# Interface mutations in a minibinder against a DUF5071 domain-containing protein

The binder covered a surface of helices and loops on a DUF5071 domain-containing protein from Pseudomonadota, where tryptophans lay among charged and polar side chains. The binder itself had 73 residues and three helices. All structures and outcomes described here were computed from models of the interface rather than measured.

Target sequence: MIIQDKHDMAGVDALSHLGYPAIAPALPGLLEWLQDPNWPVALPLARLLATVGEPVVPHLLDVLRGSDGAWKRTCIEHLATQLATPARLMLGDELARLAHAPTPQDVAEDVHLAAQAALDGA

Starting binder: MEAAVERSARRLERIAEGFRDPEGRERLRELARERVAIKRSPDWTPDAYPRVRELSEEMDRLLEEELERADAA

In silico complex, binder last:
């Protein structure tokens, strides 16, 4: 089952009841719904993904290594900061790179500031 | 509080205004507008993601080229 649209809270609830590992194939697609925190499903999905923990990290790293600064900022502020310590430590090198060597699009979206804040809060 | 997609578009427009290369400036504006239109579409689905990724990658390339151009000047 995948999320049908920005307002599909029934889909979020269904995924929450299924849980990990059943939702493992959906993890990369679910991150796509975090592109705008104002989408109604975004923050509920971020909370669900945070409960999954370490299995999310490879997919989250793919977003952080990409080119969409707004998406990266949302994922840091609303997902990475909610992860338990083992998963957050796995992100440490990439968060440091974003904080210290951001791309121009990252700077435009304050990704470097969000990354530094996430490192400081760890 | 302003939507993140709209904030991103305004920030990119301010960057485009500073471009020395007029073709790069207009191209950045076009890519940014298309990306916003996709993300704001009421019909948005994950099928749109490959296009959003492509747009974002091209925007990064334009930004890096402009930064290099500014350094050379």

Each mutant was made from, and compared with, the best binder so far, termed the working design.

## The third helix

Y49R replaced a binder tyrosine that rested against target Glu32 and Trp71. The mutant showed essentially unchanged predicted binding and was not retained. Arginine met the same two residues, suggesting that its long side chain could substitute for the ring.

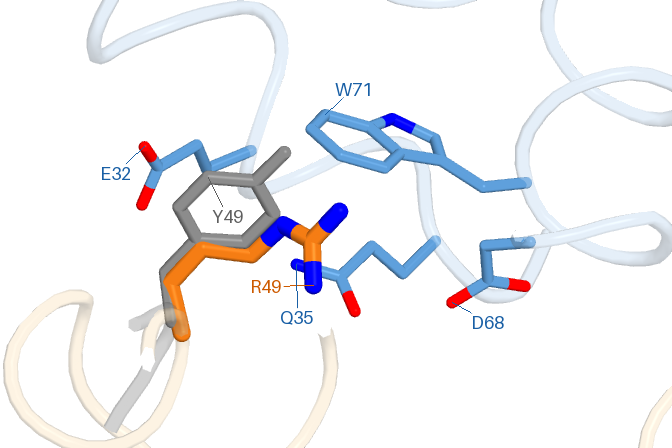
Y49R is shown with the old side chain in gray, the new one in orange, and target Glu32, Gln35, Asp68 and Trp71 in blue. Throughout, dashed lines are the polar contacts of just the one model drawn; some don't hold up in repeat predictions, and the text doesn't count them.

S56Y enlarged a serine lying against target Ser67 and Asp68. Modelled in complex, the mutant was seemingly a weaker binder. It could not be placed confidently, perhaps because this polar target loop left little room for a ring.

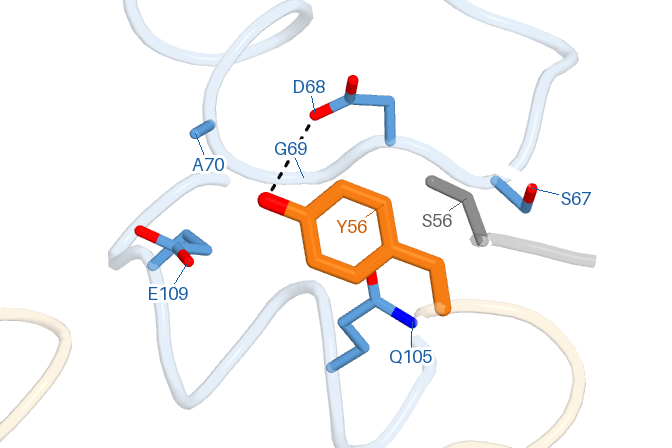
S56Y is shown near target Ser67, Asp68 and Gln105.

## Charged and polar contacts across the binder

A3G and R35E were examined together. Binder Ala3 grazed target Asp36 and Asn38, while Arg35, in the second helix, formed a salt bridge with target Asp68 and a hydrogen bond with Gln105. Predicted binding was diminished, and no reliable complex emerged. A glutamate facing Asp68 could be repelled, and glycine could loosen the first helix, but these effects were not separated.

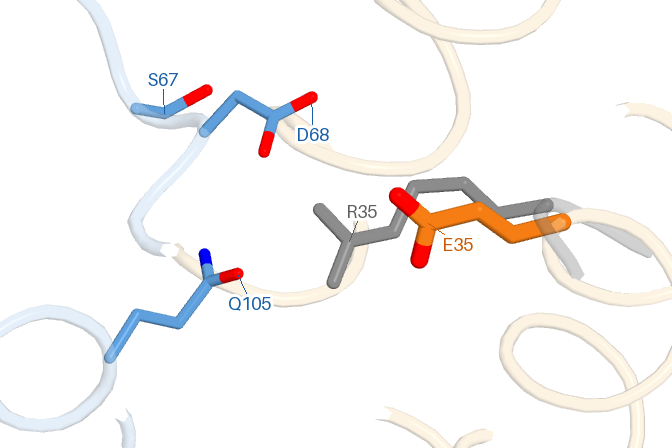
R35E is shown with target Ser67, Asp68 and Gln105.

S41Y altered the loop after the second helix, where serine made a backbone hydrogen bond with target Lys6. Against the working design, its modelled binding was judged worse. The binder's position became uncertain. Although tyrosine retains the backbone groups, its bulk may have disturbed the loop geometry behind that bond.

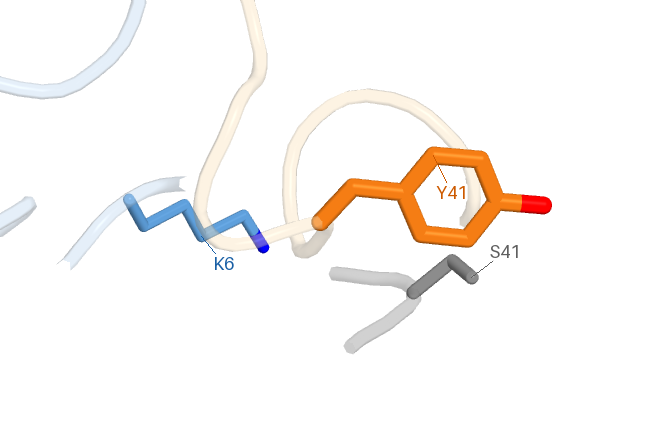
S41Y is overlaid on the earlier pose beside target Lys6.

R11Y was paired with D60Q. In the first helix, Arg11 formed a salt bridge with target Asp110 and a hydrogen bond to the Ala108 backbone, close to the target's like-charged Arg73. In the third, Asp60 hydrogen-bonded to target Ser67 and Gln105. The pair appeared detrimental to predicted binding and gave no dependable pose. Losing either charge could have weakened these polar contacts.

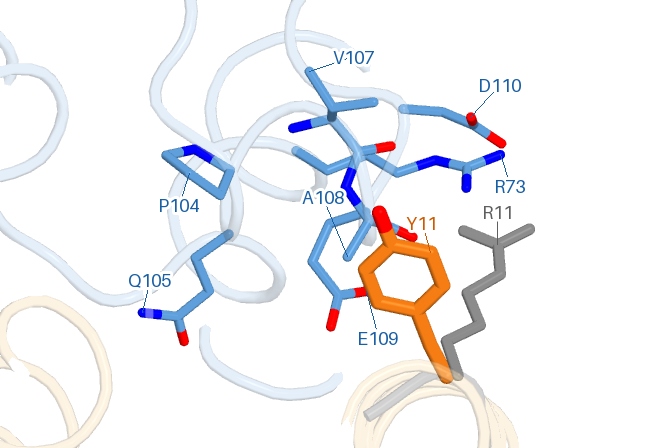
R11Y is overlaid on the earlier pose near target Arg73, Ala108 and Asp110.

S56A removed the hydroxyl beside target Ser67 and Asp68, while A70V changed a third-helix residue with no steady target contact. Computed binding strength seemed lower than for the working design, and the complex was poorly defined. Together with S56Y, this suggested a preference for a small, polar residue at position 56, although A70V may have contributed.

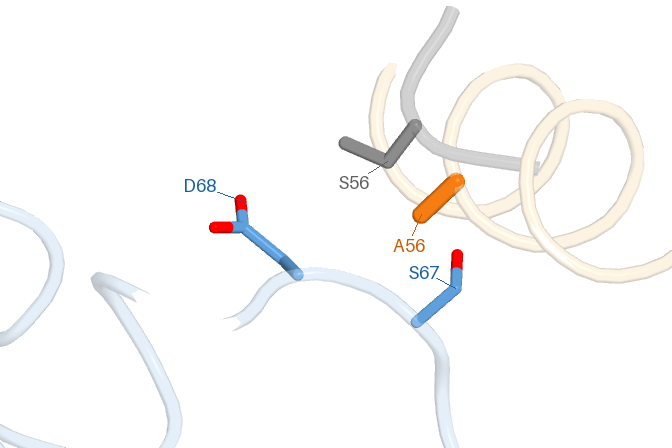
S56A is shown with target Ser67 and Asp68.

R11V removed the arginine that engaged target Ala108 and Asp110, and E57R reversed a third-helix charge that only brushed target Ser67. The mutant showed poorer predicted binding, with no trustworthy placement. Valine cannot form a salt bridge, which offered one explanation, but the charge reversal could also have mattered.

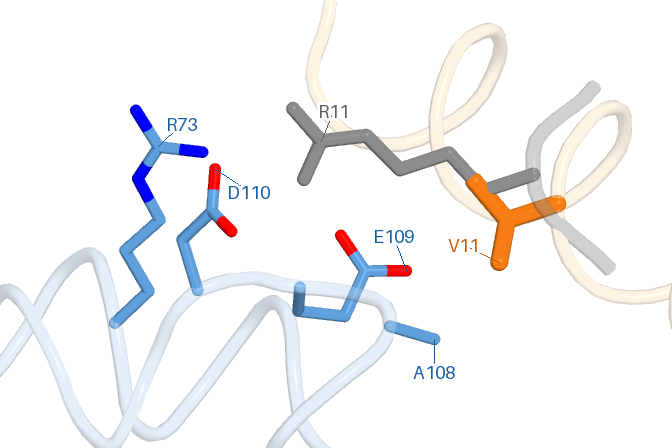
R11V is shown with target Arg73, Ala108, Glu109 and Asp110.

S8L and K39L introduced leucines into the first and second helices. Binder Ser8 had hydrogen-bonded to target Glu109. Binder Lys39 had made a salt bridge with target Asp68, a backbone hydrogen bond with Lys6 and a packing contact with Gln35. The modelled mutant was seemingly a weaker binder and lacked a clear pose. Neither leucine could supply a polar side-chain interaction, so either might have been responsible.

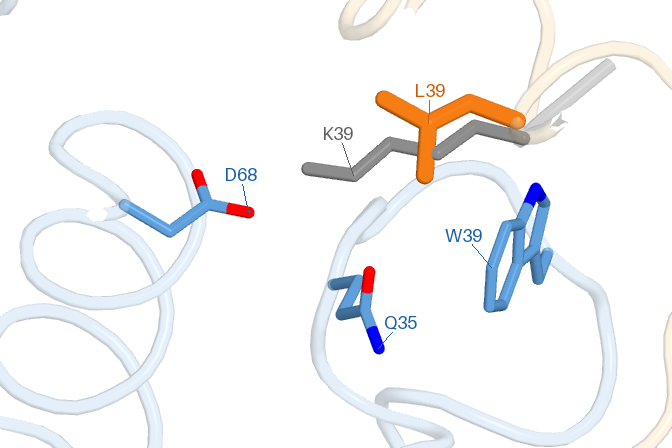
K39L is overlaid on the earlier pose near target Gln35, Trp39 and Asp68.

R11H and K39I together replaced the salt-bridge partners of target Asp110 and Asp68. Predicted binding was diminished, leaving the arrangement uncertain. Histidine is shorter than arginine and mostly neutral, and isoleucine is nonpolar, so both were probably poor partners for aspartate.

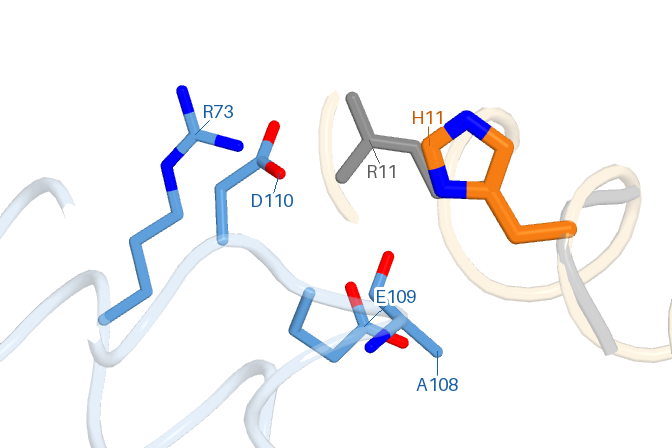
R11H is overlaid on the earlier pose near target Arg73, Ala108 and Asp110.

K39G deleted the side chain that reached target Gln35 and Asp68. Its computed binding was judged worse than that of the working design, and no convincing complex was obtained. This single mutation implicated binder Lys39 directly, although lost charge, lost packing and added flexibility were all plausible causes.

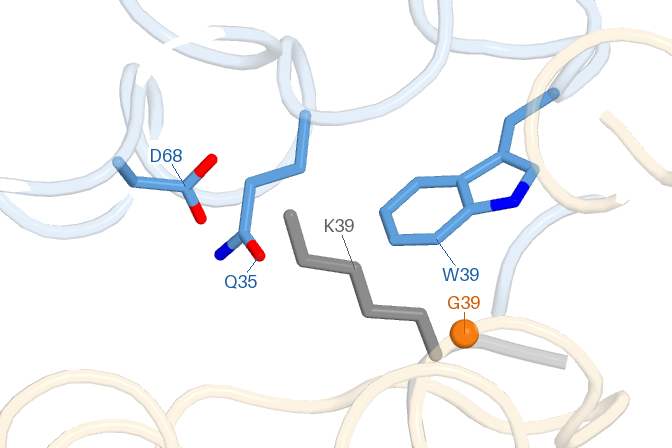
K39G is overlaid on the earlier pose near target Gln35, Trp39 and Asp68.

## The start of the first helix

V5T exchanged a methyl group for a hydroxyl where binder Val5 lay against target Asp36. The mutation appeared highly beneficial to predicted binding, and this mutant became the working design. Thr5 hydrogen-bonded to Asp36, probably giving the carboxylate a more suitable neighbour while preserving the shape of valine.

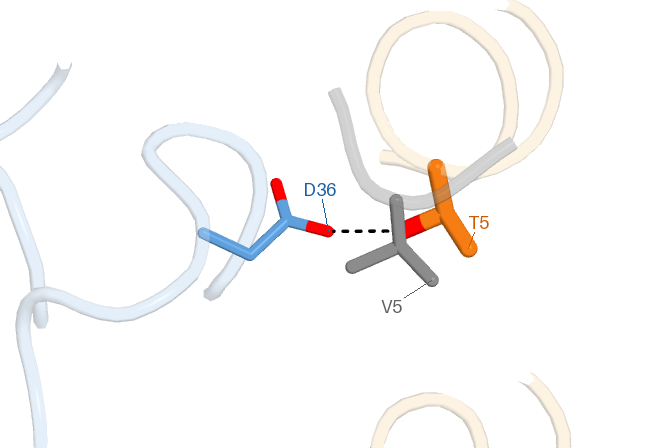
V5T is shown with target Asp36.

T5R replaced that partner of target Asp36, and R7Y removed a binder arginine near the target's like-charged Arg73. Computed binding strength seemed far lower than for the working design, with no reliable pose. Any relief of repulsion may have been outweighed by a poor fit of either new side chain.

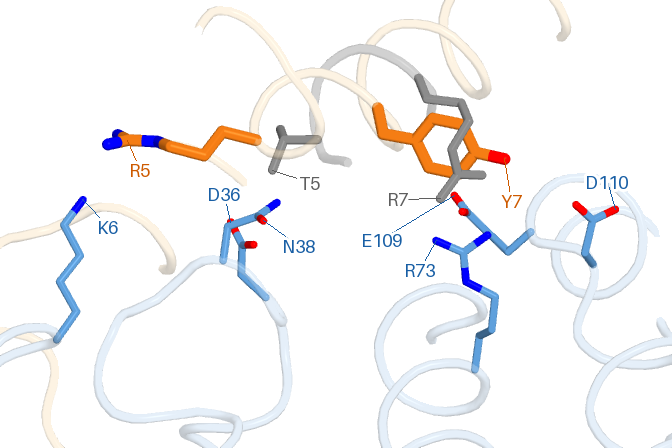
T5R and R7Y are shown with target residues including Asp36, Asn38 and Arg73.

## The salt bridges and nearby packing

K39S shortened the lysine paired with target Asp68, and M59S shortened a third-helix methionine resting on target Gln105. The mutant showed much poorer predicted binding and could not be positioned with confidence. Serine probably lacked the reach for either contact, although the individual costs were unknown.

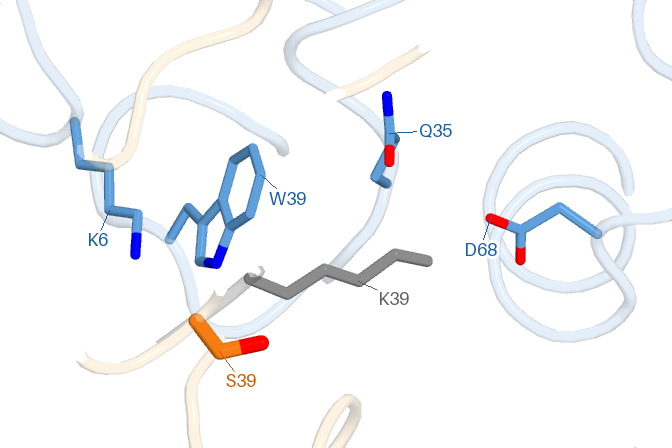
K39S is overlaid on the earlier pose near target Lys6, Gln35, Trp39 and Asp68.

R11L and K39L put leucines in place of the residues paired with target Asp110 and Asp68. In the model, this was seemingly a far weaker binder, without a well-defined pose. As with earlier mutations at these positions, the result suggested that the target's aspartates favored long, positive partners.

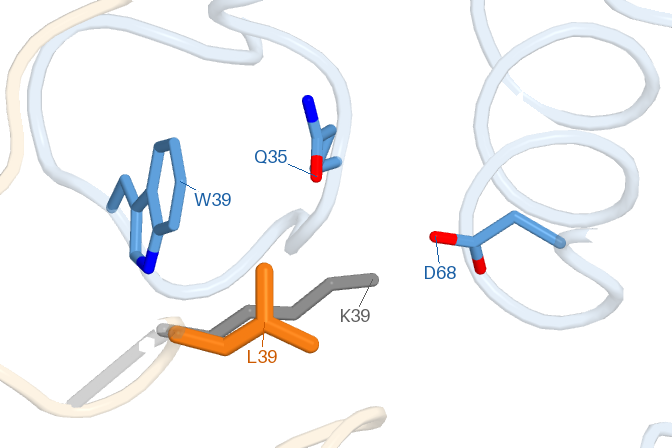
K39L is overlaid on the earlier pose beside target Gln35, Trp39 and Asp68.

## The amino terminus and the approach to the third helix

M1F and P46I were examined together. Binder Met1 had no steady contact, whereas Pro46, early in the third helix, sat against target Trp33. Predicted binding was greatly diminished. Phe1 only skimmed target Asn38, Ile46 met target Gly29 and Glu32 instead of Trp33, and binder Asp60 gained packing against target Ser67. Losing the fit between proline and tryptophan was a plausible cause, but M1F could not be excluded.

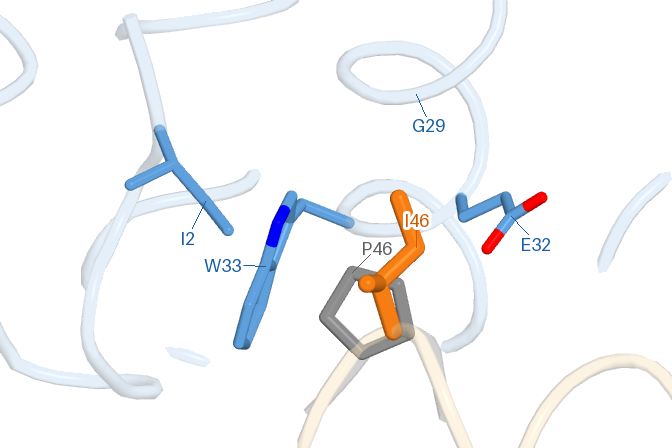
P46I is shown with target Ile2, Gly29, Glu32 and Trp33.

P42E and W44Y altered the loop between the second and third helices. Binder Pro42 had no persistent contact, while Trp44 nestled against target Lys6, Trp33, Gln35 and Trp39. Against the working design, modelled binding was judged far better, and both mutations were retained. Glu42 hydrogen-bonded to target His7. Tyr44 kept the packing against Lys6, Trp33 and Trp39 and hydrogen-bonded to Gln35.

Elsewhere, binder Leu12 gained contact with target Ala108, and binder Lys39 gained a backbone hydrogen bond with target Trp39, while Thr5 lost its bond to target Asp36. Adding polar contacts while preserving aromatic packing probably helped, but neither mutation could be credited alone.

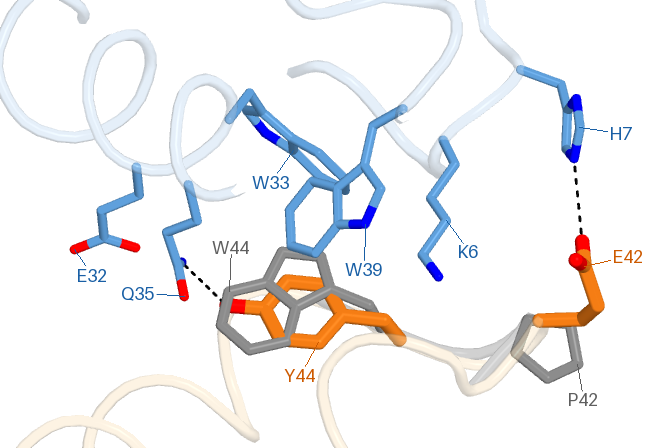
P42E and W44Y are shown with target Lys6, His7, Trp33, Gln35 and Trp39.

## The interface as a whole

The best design carried V5T, P42E and W44Y. Its interface was modelled with confidence, and it was predicted to bind far better than the starting binder.

Final binder: MEAATERSARRLERIAEGFRDPEGRERLRELARERVAIKRSEDYTPDAYPRVRELSEEMDRLLEEELERADAA

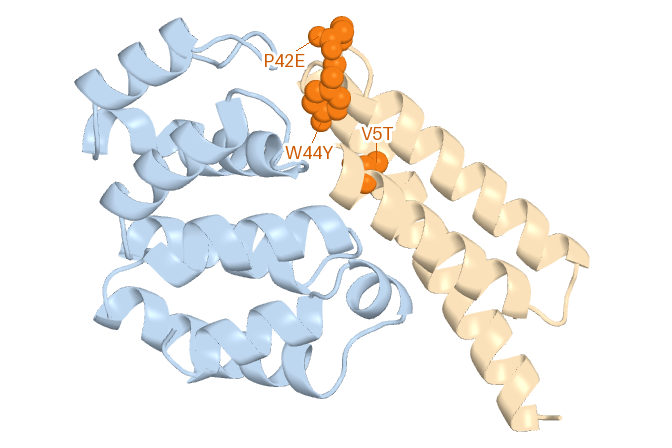
The final complex is shown with the target in pale blue, the binder in pale orange and the changed side chains as orange spheres.

The predictions favored long, positive side chains at binder positions 11 and 39, facing target Asp110 and Asp68. Every mutant lacking either fared worse, although only Lys39 was changed alone. Binder Ser8, Arg35 and Asp60 supplied further hydrogen bonds. Threonine was preferred to valine at position 5, even though its hydrogen bond did not persist in the final model.

Around the target's tryptophans, the models favored binder Tyr44 together with Glu42, and supported keeping Pro46, while position 49 accepted tyrosine or arginine. Serine appeared to suit positions 41 and 56. The predictions thus argued for preserving ring packing and adding hydrogen bonds around it, and against placing bulky rings at those two serines or removing the positive charges that faced the target's aspartates.